Biochemist: The target is 3-oxoacyl-ACP synthase from the Bacillus cereus group, possibly just one domain: MGINELIEEQTKIKRPILTPEEQEIIEKKIIDSYTSESEILLTYFEDGRLLTCYMTVVNMNSLKRSITCTDPYHNKIKINFKDIIHIQ

The starting nanobody, numbered sequentially like the target, is: QVQLAESGGGLVQAGGSLRLSCAASGRTDLIIFFGWFRQAPGKERDFVAGIVEFFGKAYYADSVKGRFTITRDNYKNTLYLQMDSLKPEDTAVYYCKGKVLNPRRGISESVWGQGTLVTVSS

Co-folded model of the target and the binder:
Amino acid sequence: MGINELIEEQTKIKRPILTPEEQEIIEKKIIDSYTSESEILLTYFEDGRLLTCYMTVVNMNSLKRSITCTDPYHNKIKINFKDIIHIQ
Amino acid sequence: QVQLAESGGGLVQAGGSLRLSCAASGRTDLIIFFGWFRQAPGKERDFVAGIVEFFGKAYYADSVKGRFTITRDNYKNTLYLQMDSLKPEDTAVYYCKGKVLNPRRGISESVWGQGTLVTVSS
């Protein structure tokens, strides 16, 4: 293992754990974005990192427990619900 | 394709009750969000209550919590809004709204009913 690989592993974090209250706030903001077609600033967990992007929720899939969002450039991004950490 | 039709609006005195219905037809199995919005004269269309399959529960605007109850009859594909303890401020045209999955595009699209008028007199 090289020094660069060790540094990269040291910068990765574990998935944050949310309280039930934090989870409910996230749910309400997803619903507002979905029903009002409004843009939100969404933070999600991916491969040991937190990513923050402006997104609009355009679909929800109960079987896969995931949402589909579009970014300002109209790319579709599918995010597992458990990976959504914060919505501003 | 989904179509929505509201009924049950009318004139009622303050403190009274009404029950609104929204009958859905077509590909109702594709409805992901099913809910009610209202628009008072000169105001924007505001959320009242909704059911979201993804989260398995009902959501209400603060102004109607404890007074309004939303239910869905999946057999009849009908959404109901029971409105109790009505106030003059509840006077509005009530619209049924669905967010319906478009399977070819993989996104949901909005469908609105034509609206039903509720007038609450003092």
């Amino acid at each position: 293992m090289g020094i660069n690989e060790l540094i990269e592993e040291q910068t990765k974090i574990k998935r944050p754990i949310l309280t039930p209250e934090e989870q409910e706030i996230i749910e309400k903001k997803i619903i507002d974005s979905y029903t009002s077609e409004s843009e939100i600033l969404l933070t999600y967990f991916e491969d040991g990192r937190l990513l923050t992007c402006y997104m609009t929720v355009v679909n929800m899939n109960s079987l896969k427990r995931s949402i589909t969002c579009t970014d300002p450039y109209h790319n579709k991004i599918k995010i597992n619900f458990k990976d959504i950490i914060h919505i501003q | 394709q989904v179509q929505l039709a509201e009924s049950g609006g009318g004139l009622v005195q303050a403190g009274g009750s009404l029950r609104l219905s929204c009958a859905a037809s077509g590909r109702t199995d594709l409805i992901i969000f099913f809910g009610w919005f209202r628009q008072a004269p000169g105001k924007e269309r505001d959320f009242v209550a909704g059911i979201v399959e993804f989260f398995g529960k009902a959501y209400y605007a603060d102004s109607v919590k404890g007074r309004f109850t939303i239910t869905r009859d999946n057999y009849k594909n009908t959404l109901y809004l029971q409105m109790d303890s009505l106030k003059p401020e509840d006077t509005a045209v009530y619209y049924c709204k669905g967010k319906v999955l478009n399977p070819r595009r993989g996104i949901s699209e909005s469908v609105w009913g034509q609206g039903t008028l509720v007038t609450v007199s003092s």

How does it sit?

Structural biologist: All structures and binding effects here are computed, not measured in a laboratory. CDR1 and CDR2 lie against the target helix bearing Glu27, Ile31 and Tyr34, with binder Phe54 reaching around target Met60. CDR3 meets that helix's end and the target strand at Val58.

Biochemist: What is the expected outcome of Leu101Pro, where CDR3 grazes target Asn59?

Structural biologist: Probably much improved binding, so this becomes the working design. Proline also only grazes Asn59, so contacts don't explain the gain; it may stiffen the loop in a useful shape.

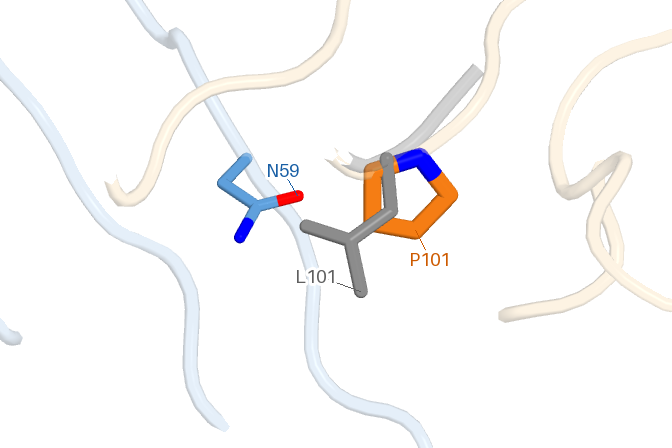
Leu101Pro beside target Asn59, with the old side chain gray, the new one orange and target residues blue. In every panel, a dashed line is a polar contact in that particular model; the description keeps to bonds found in a majority of the models.

Biochemist: Val52 in CDR2 rests on target Ile31, while CDR3's Gly106 and Ser110 brush target Asn59 and Glu37, respectively. Is the Val52Leu, Gly106Leu, Ser110Asp variant predicted to bind more tightly?

Structural biologist: No, far less tightly, with no reliable placement on the target. Aspartate might repel Glu37, or either leucine might fit poorly.

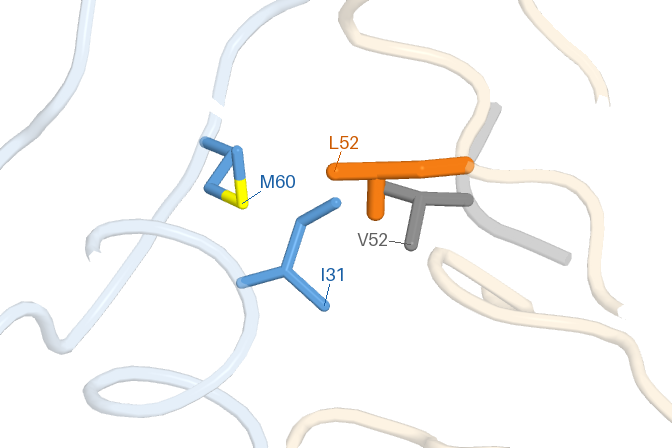
Val52Leu with target Ile31 and Met60.

Biochemist: In CDR3, Arg105 hydrogen-bonds through its backbone to target Lys76, and Ser110 skims target Glu37. Is modelled binding better with Arg105His and Ser110Thr?

Structural biologist: Yes, better, and both carry forward. Histidine keeps the backbone bond, threonine hydrogen-bonds to Glu37, and binder Ile107 now leans on Lys76. Less positive charge beside that lysine may help, but neither mutation is tested alone.

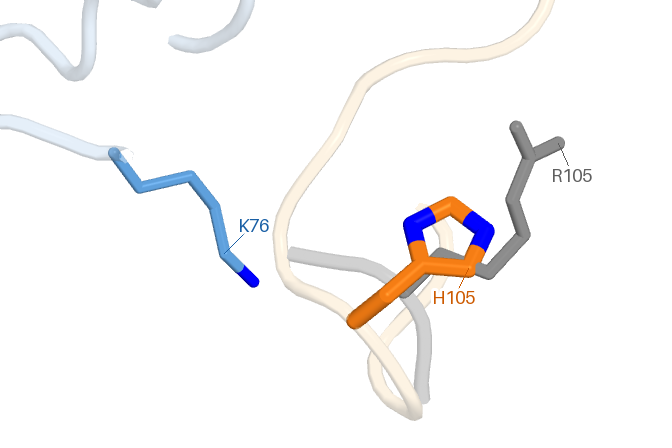
Arg105His with target Lys76.

Biochemist: CDR1's Phe33 lies on target Tyr34 and Thr35. In CDR2, Glu53 hydrogen-bonds to target Ser62, and Phe55 nestles against target Glu27, Ile31 and Phe81. Predicted gain, loss or no change from Phe33Ile, Glu53Asp and Phe55Trp?

Structural biologist: A large loss, leaving no dependable pose. Perhaps isoleucine covers too little of the helix, or tryptophan is too large.

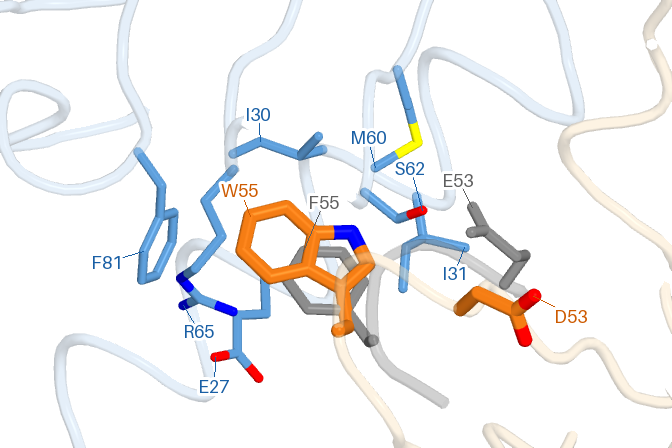
Phe55Trp and Glu53Asp with target Glu27, Ile31, Ser62 and Phe81.

Biochemist: CDR3's Ser108 hydrogen-bonds to target Tyr34 and Asn59 and pairs backbones with target Val58. Should Ser108Trp, plus Phe33Thr on the helix, make the binder stick better?

Structural biologist: No, predicted binding is far worse and the placement uncertain. Tryptophan may crowd serine's polar niche, though losing the Phe33 ring could also matter.

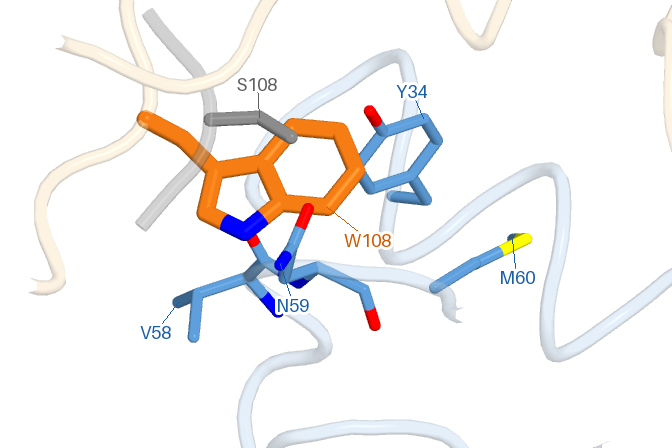
Ser108Trp, laid onto the working design's pose, with target Tyr34, Val58 and Asn59.

Biochemist: Asp29 in CDR1 and Asn102 in CDR3 make no steady contact; Thr110 bonds to target Glu37. What is expected from Asp29Ser, Asn102Glu and Thr110Ser?

Structural biologist: Probably diminished binding. Serine keeps the Glu37 bond and the others still make no lasting contact. Binder Tyr59 stops packing against target Glu27, but the cause is unclear.

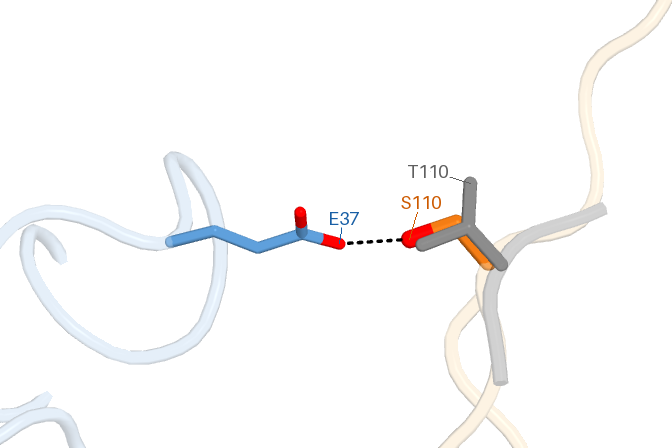
Thr110Ser with target Glu37.

Biochemist: Phe55 sits by target Ile31 and Phe81, and Gly106's backbone now bonds to target Asn59. Do Phe55Tyr and Gly106Val tighten predicted binding?

Structural biologist: No, they weaken it greatly, and no convincing complex emerges. Tyrosine's hydroxyl may suit those greasy neighbors poorly, or branched valine may strain the loop.

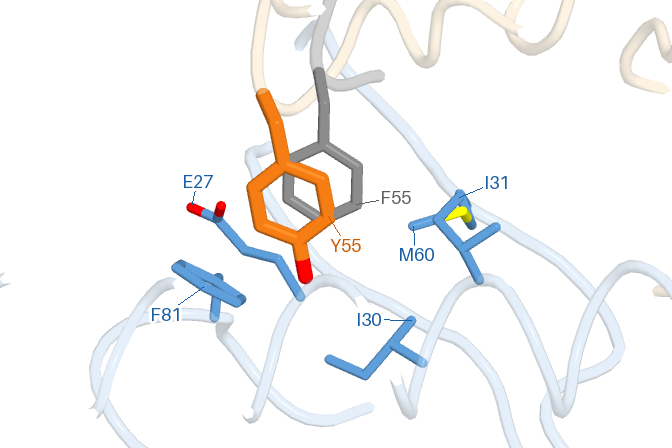
Phe55Tyr with target Glu27, Ile31, Met60 and Phe81.

Biochemist: Is computed binding better with Phe55Ser, at that same patch, and Ser108His, between target Tyr34 and Asn59?

Structural biologist: No, much worse, without a trustworthy pose. Serine probably leaves the hydrophobic patch uncovered, and histidine may be too bulky.

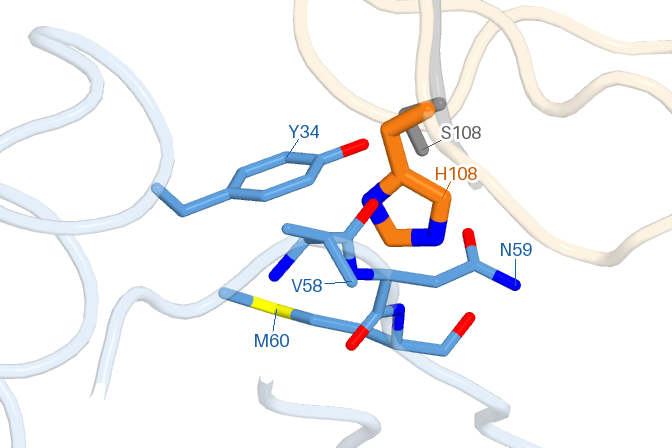
Ser108His, laid onto the working design's pose, with target Tyr34, Val58 and Asn59.

Biochemist: CDR1's Ile32 touches target Tyr34 and Met60. In CDR2, Phe54 fits among target Met60, Arg65 and Phe81, and Lys57 salt-bridges to target Glu27. Predicted gain, loss or no change from Ile32Val, Phe54Trp and Lys57Ser?

Structural biologist: A large loss. Valine hardly reaches Tyr34, and tryptophan extends to target Ile67 but loses the backbone bond to Arg65. The salt bridge goes, as does binder Tyr59's hold on Glu27. Any of these could contribute.

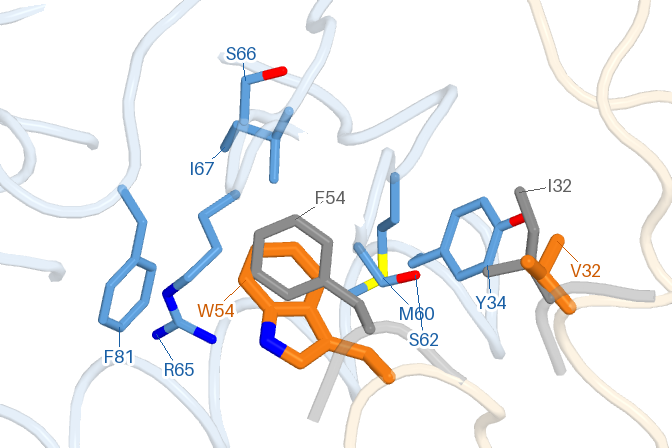
Phe54Trp and Ile32Val with target Tyr34, Met60, Arg65 and Phe81.

Biochemist: CDR3's Lys99 contacts target Tyr34 and salt-bridges to target Glu37. Should Lys99Ile make the binder stick better, together with Ile32Lys by target Met60 and Ser108Asp by target Asn59?

Structural biologist: Yes, predicted binding improves, and all three join the working design. Isoleucine gives up the salt bridge and lies against target Tyr34 and Thr35. Lys32 and Asp108 both hydrogen-bond to Met60's backbone, and Asp108 retains the Tyr34 and Asn59 bonds. Satisfying the strand's exposed polar groups plausibly helps, though the credit can't be divided.

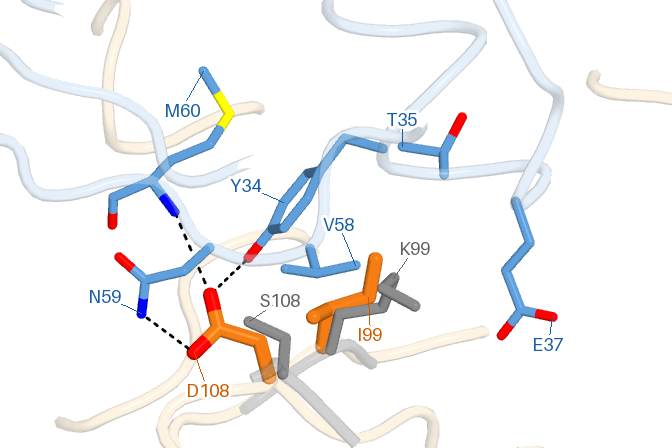
Ser108Asp and Lys99Ile with target Tyr34, Thr35, Glu37, Asn59 and Met60.

Biochemist: Gly106 now lightly touches target Val58, Asn59 and Lys76. What is the expected outcome of Gly106His?

Structural biologist: Probably unchanged binding, so glycine stays. Histidine makes the same glancing contacts, suggesting there is spare room here.

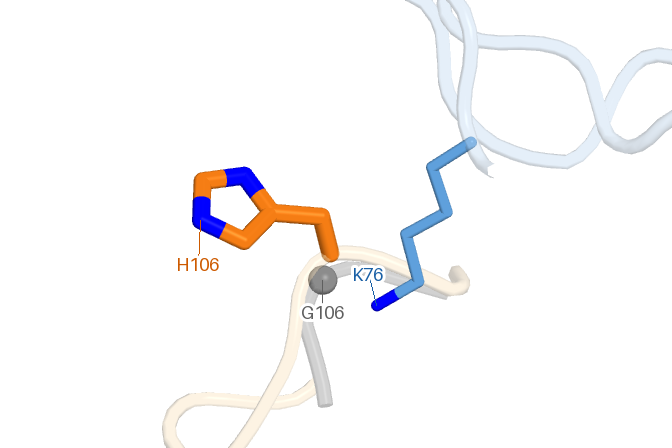
Gly106His with target Lys76.

Biochemist: Phe33 rests on target Thr35, while Phe54 and Phe55 both touch target Met60 and Phe81. Is the Phe33Asp, Phe54Leu, Phe55Asp variant predicted to bind more tightly?

Structural biologist: No, far less tightly, with no settled pose. Losing the rings likely strips away hydrophobic packing, and Asp55 would face the like charge of target Glu27.

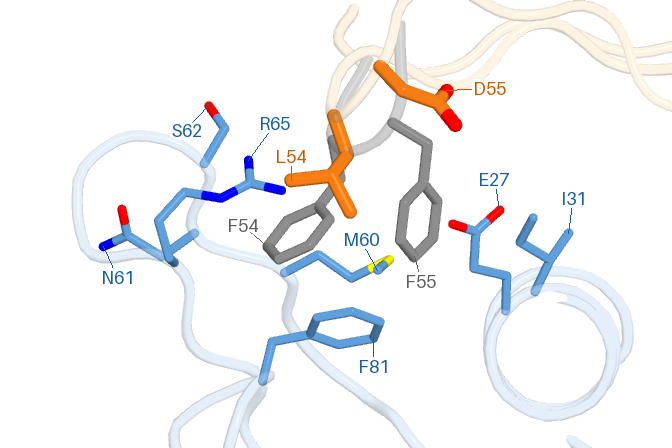
Phe54Leu and Phe55Asp, laid onto the working design's pose, with target Glu27, Met60 and Phe81.

Biochemist: Val52 touches target Ile31, Asp108 bonds to the target strand, and Thr110 now only grazes target Glu37. Is modelled binding better with Val52Ile, Asp108Tyr and Thr110Glu?

Structural biologist: No, far worse, and the docking is unreliable. Suspects include another ring at 108, another acid beside Glu37 and extra bulk at 52.

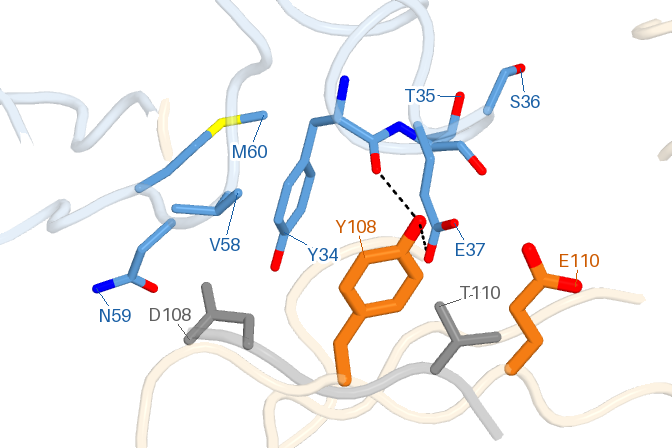
Asp108Tyr and Thr110Glu with target Tyr34, Glu37, Asn59 and Met60.

Biochemist: Phe54 contacts target Met60, Asn61, Ser62, Arg65 and Phe81. Predicted gain, loss or no change from Phe54Glu alone?

Structural biologist: A large loss. Glutamate packs only against Ser62 and forms no salt bridge with Arg65. Binder Val52 and Glu53 also lose their contacts, so the ring probably anchors CDR2.

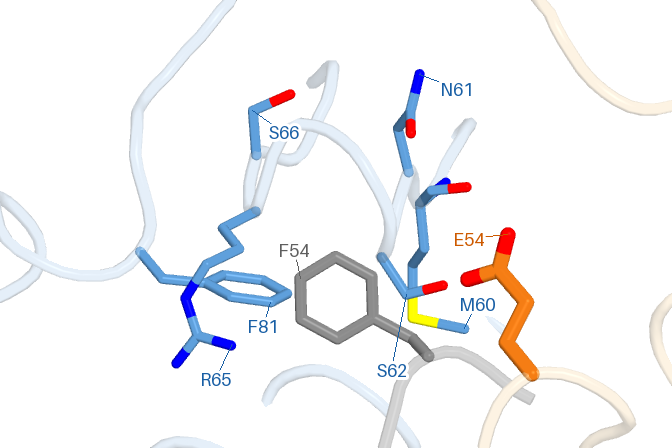
Phe54Glu with target Met60, Ser62, Arg65 and Phe81.

Biochemist: Glu53 bonds to target Ser62, and Gly106 skims the target strands. Should Glu53Asp with Gly106Phe make the binder stick better?

Structural biologist: No, predicted binding stays roughly where it was, so neither is kept. Aspartate preserves the Ser62 bond. Phenylalanine spreads over target Val58, Thr68, Thr70 and Lys76 and bonds through its backbone to target Asn59, but binder His105 loses its Lys76 bond.

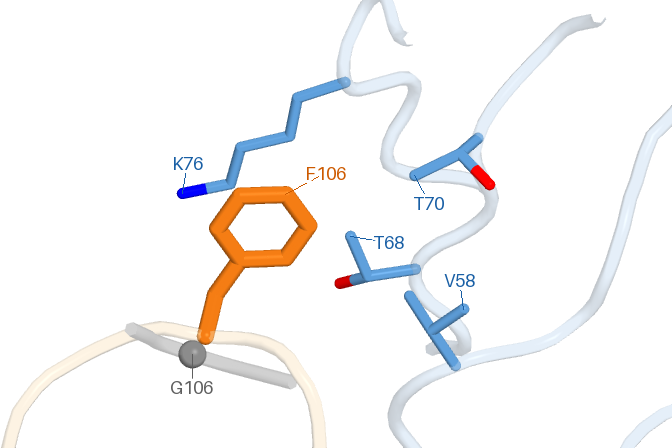
Gly106Phe with target Val58, Thr68, Thr70 and Lys76.

Biochemist: And what is expected from Gly106Phe alone, at that lightly touching position?

Structural biologist: Probably unchanged binding, and glycine remains. The same contacts are gained and lost, perhaps cancelling out. This also suggests Glu53Asp is nearly neutral.

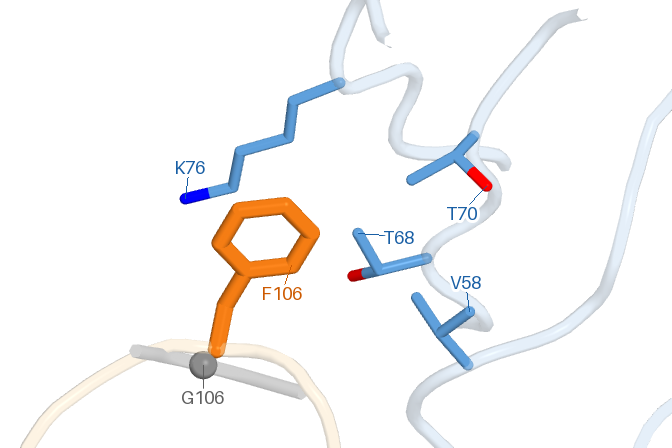
Gly106Phe with target Val58, Thr68, Thr70 and Lys76.

Biochemist: Which design is best overall?

Structural biologist: The one carrying Ile32Lys, Lys99Ile, Leu101Pro, Arg105His, Ser108Asp and Ser110Thr, confidently placed and predicted to bind far better than the start: QVQLAESGGGLVQAGGSLRLSCAASGRTDLIKFFGWFRQAPGKERDFVAGIVEFFGKAYYADSVKGRFTITRDNYKNTLYLQMDSLKPEDTAVYYCKGIVPNPRHGIDETVWGQGTLVTVSS

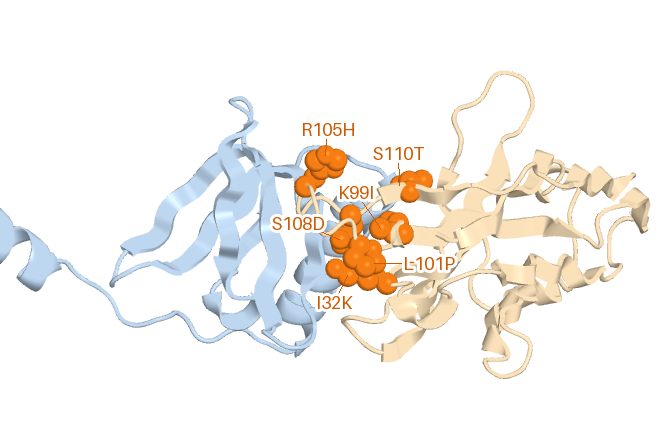
The final complex, with the target pale blue, the binder pale orange and the mutated side chains as orange spheres.

Biochemist: What does this target want from a binder?

Structural biologist: The predictions favor phenylalanines at binder positions 54 and 55, covering target Ile31, Met60 and Phe81, with Lys57 and Tyr59 engaging target Glu27. They favor hydrophobic Phe33 and Ile99 against the helix end, Lys32 reaching the target strand's backbone, and a small polar residue at 108 bonding to target Tyr34 and Asn59. Proline at 101 is the clearest single gain, while 106 accepts rings without benefit.

They argue against glutamate at 54. From combined mutations only, they also caution against replacing Phe33 or Phe55, enlarging Val52, and putting rings at 108 or acids at 110.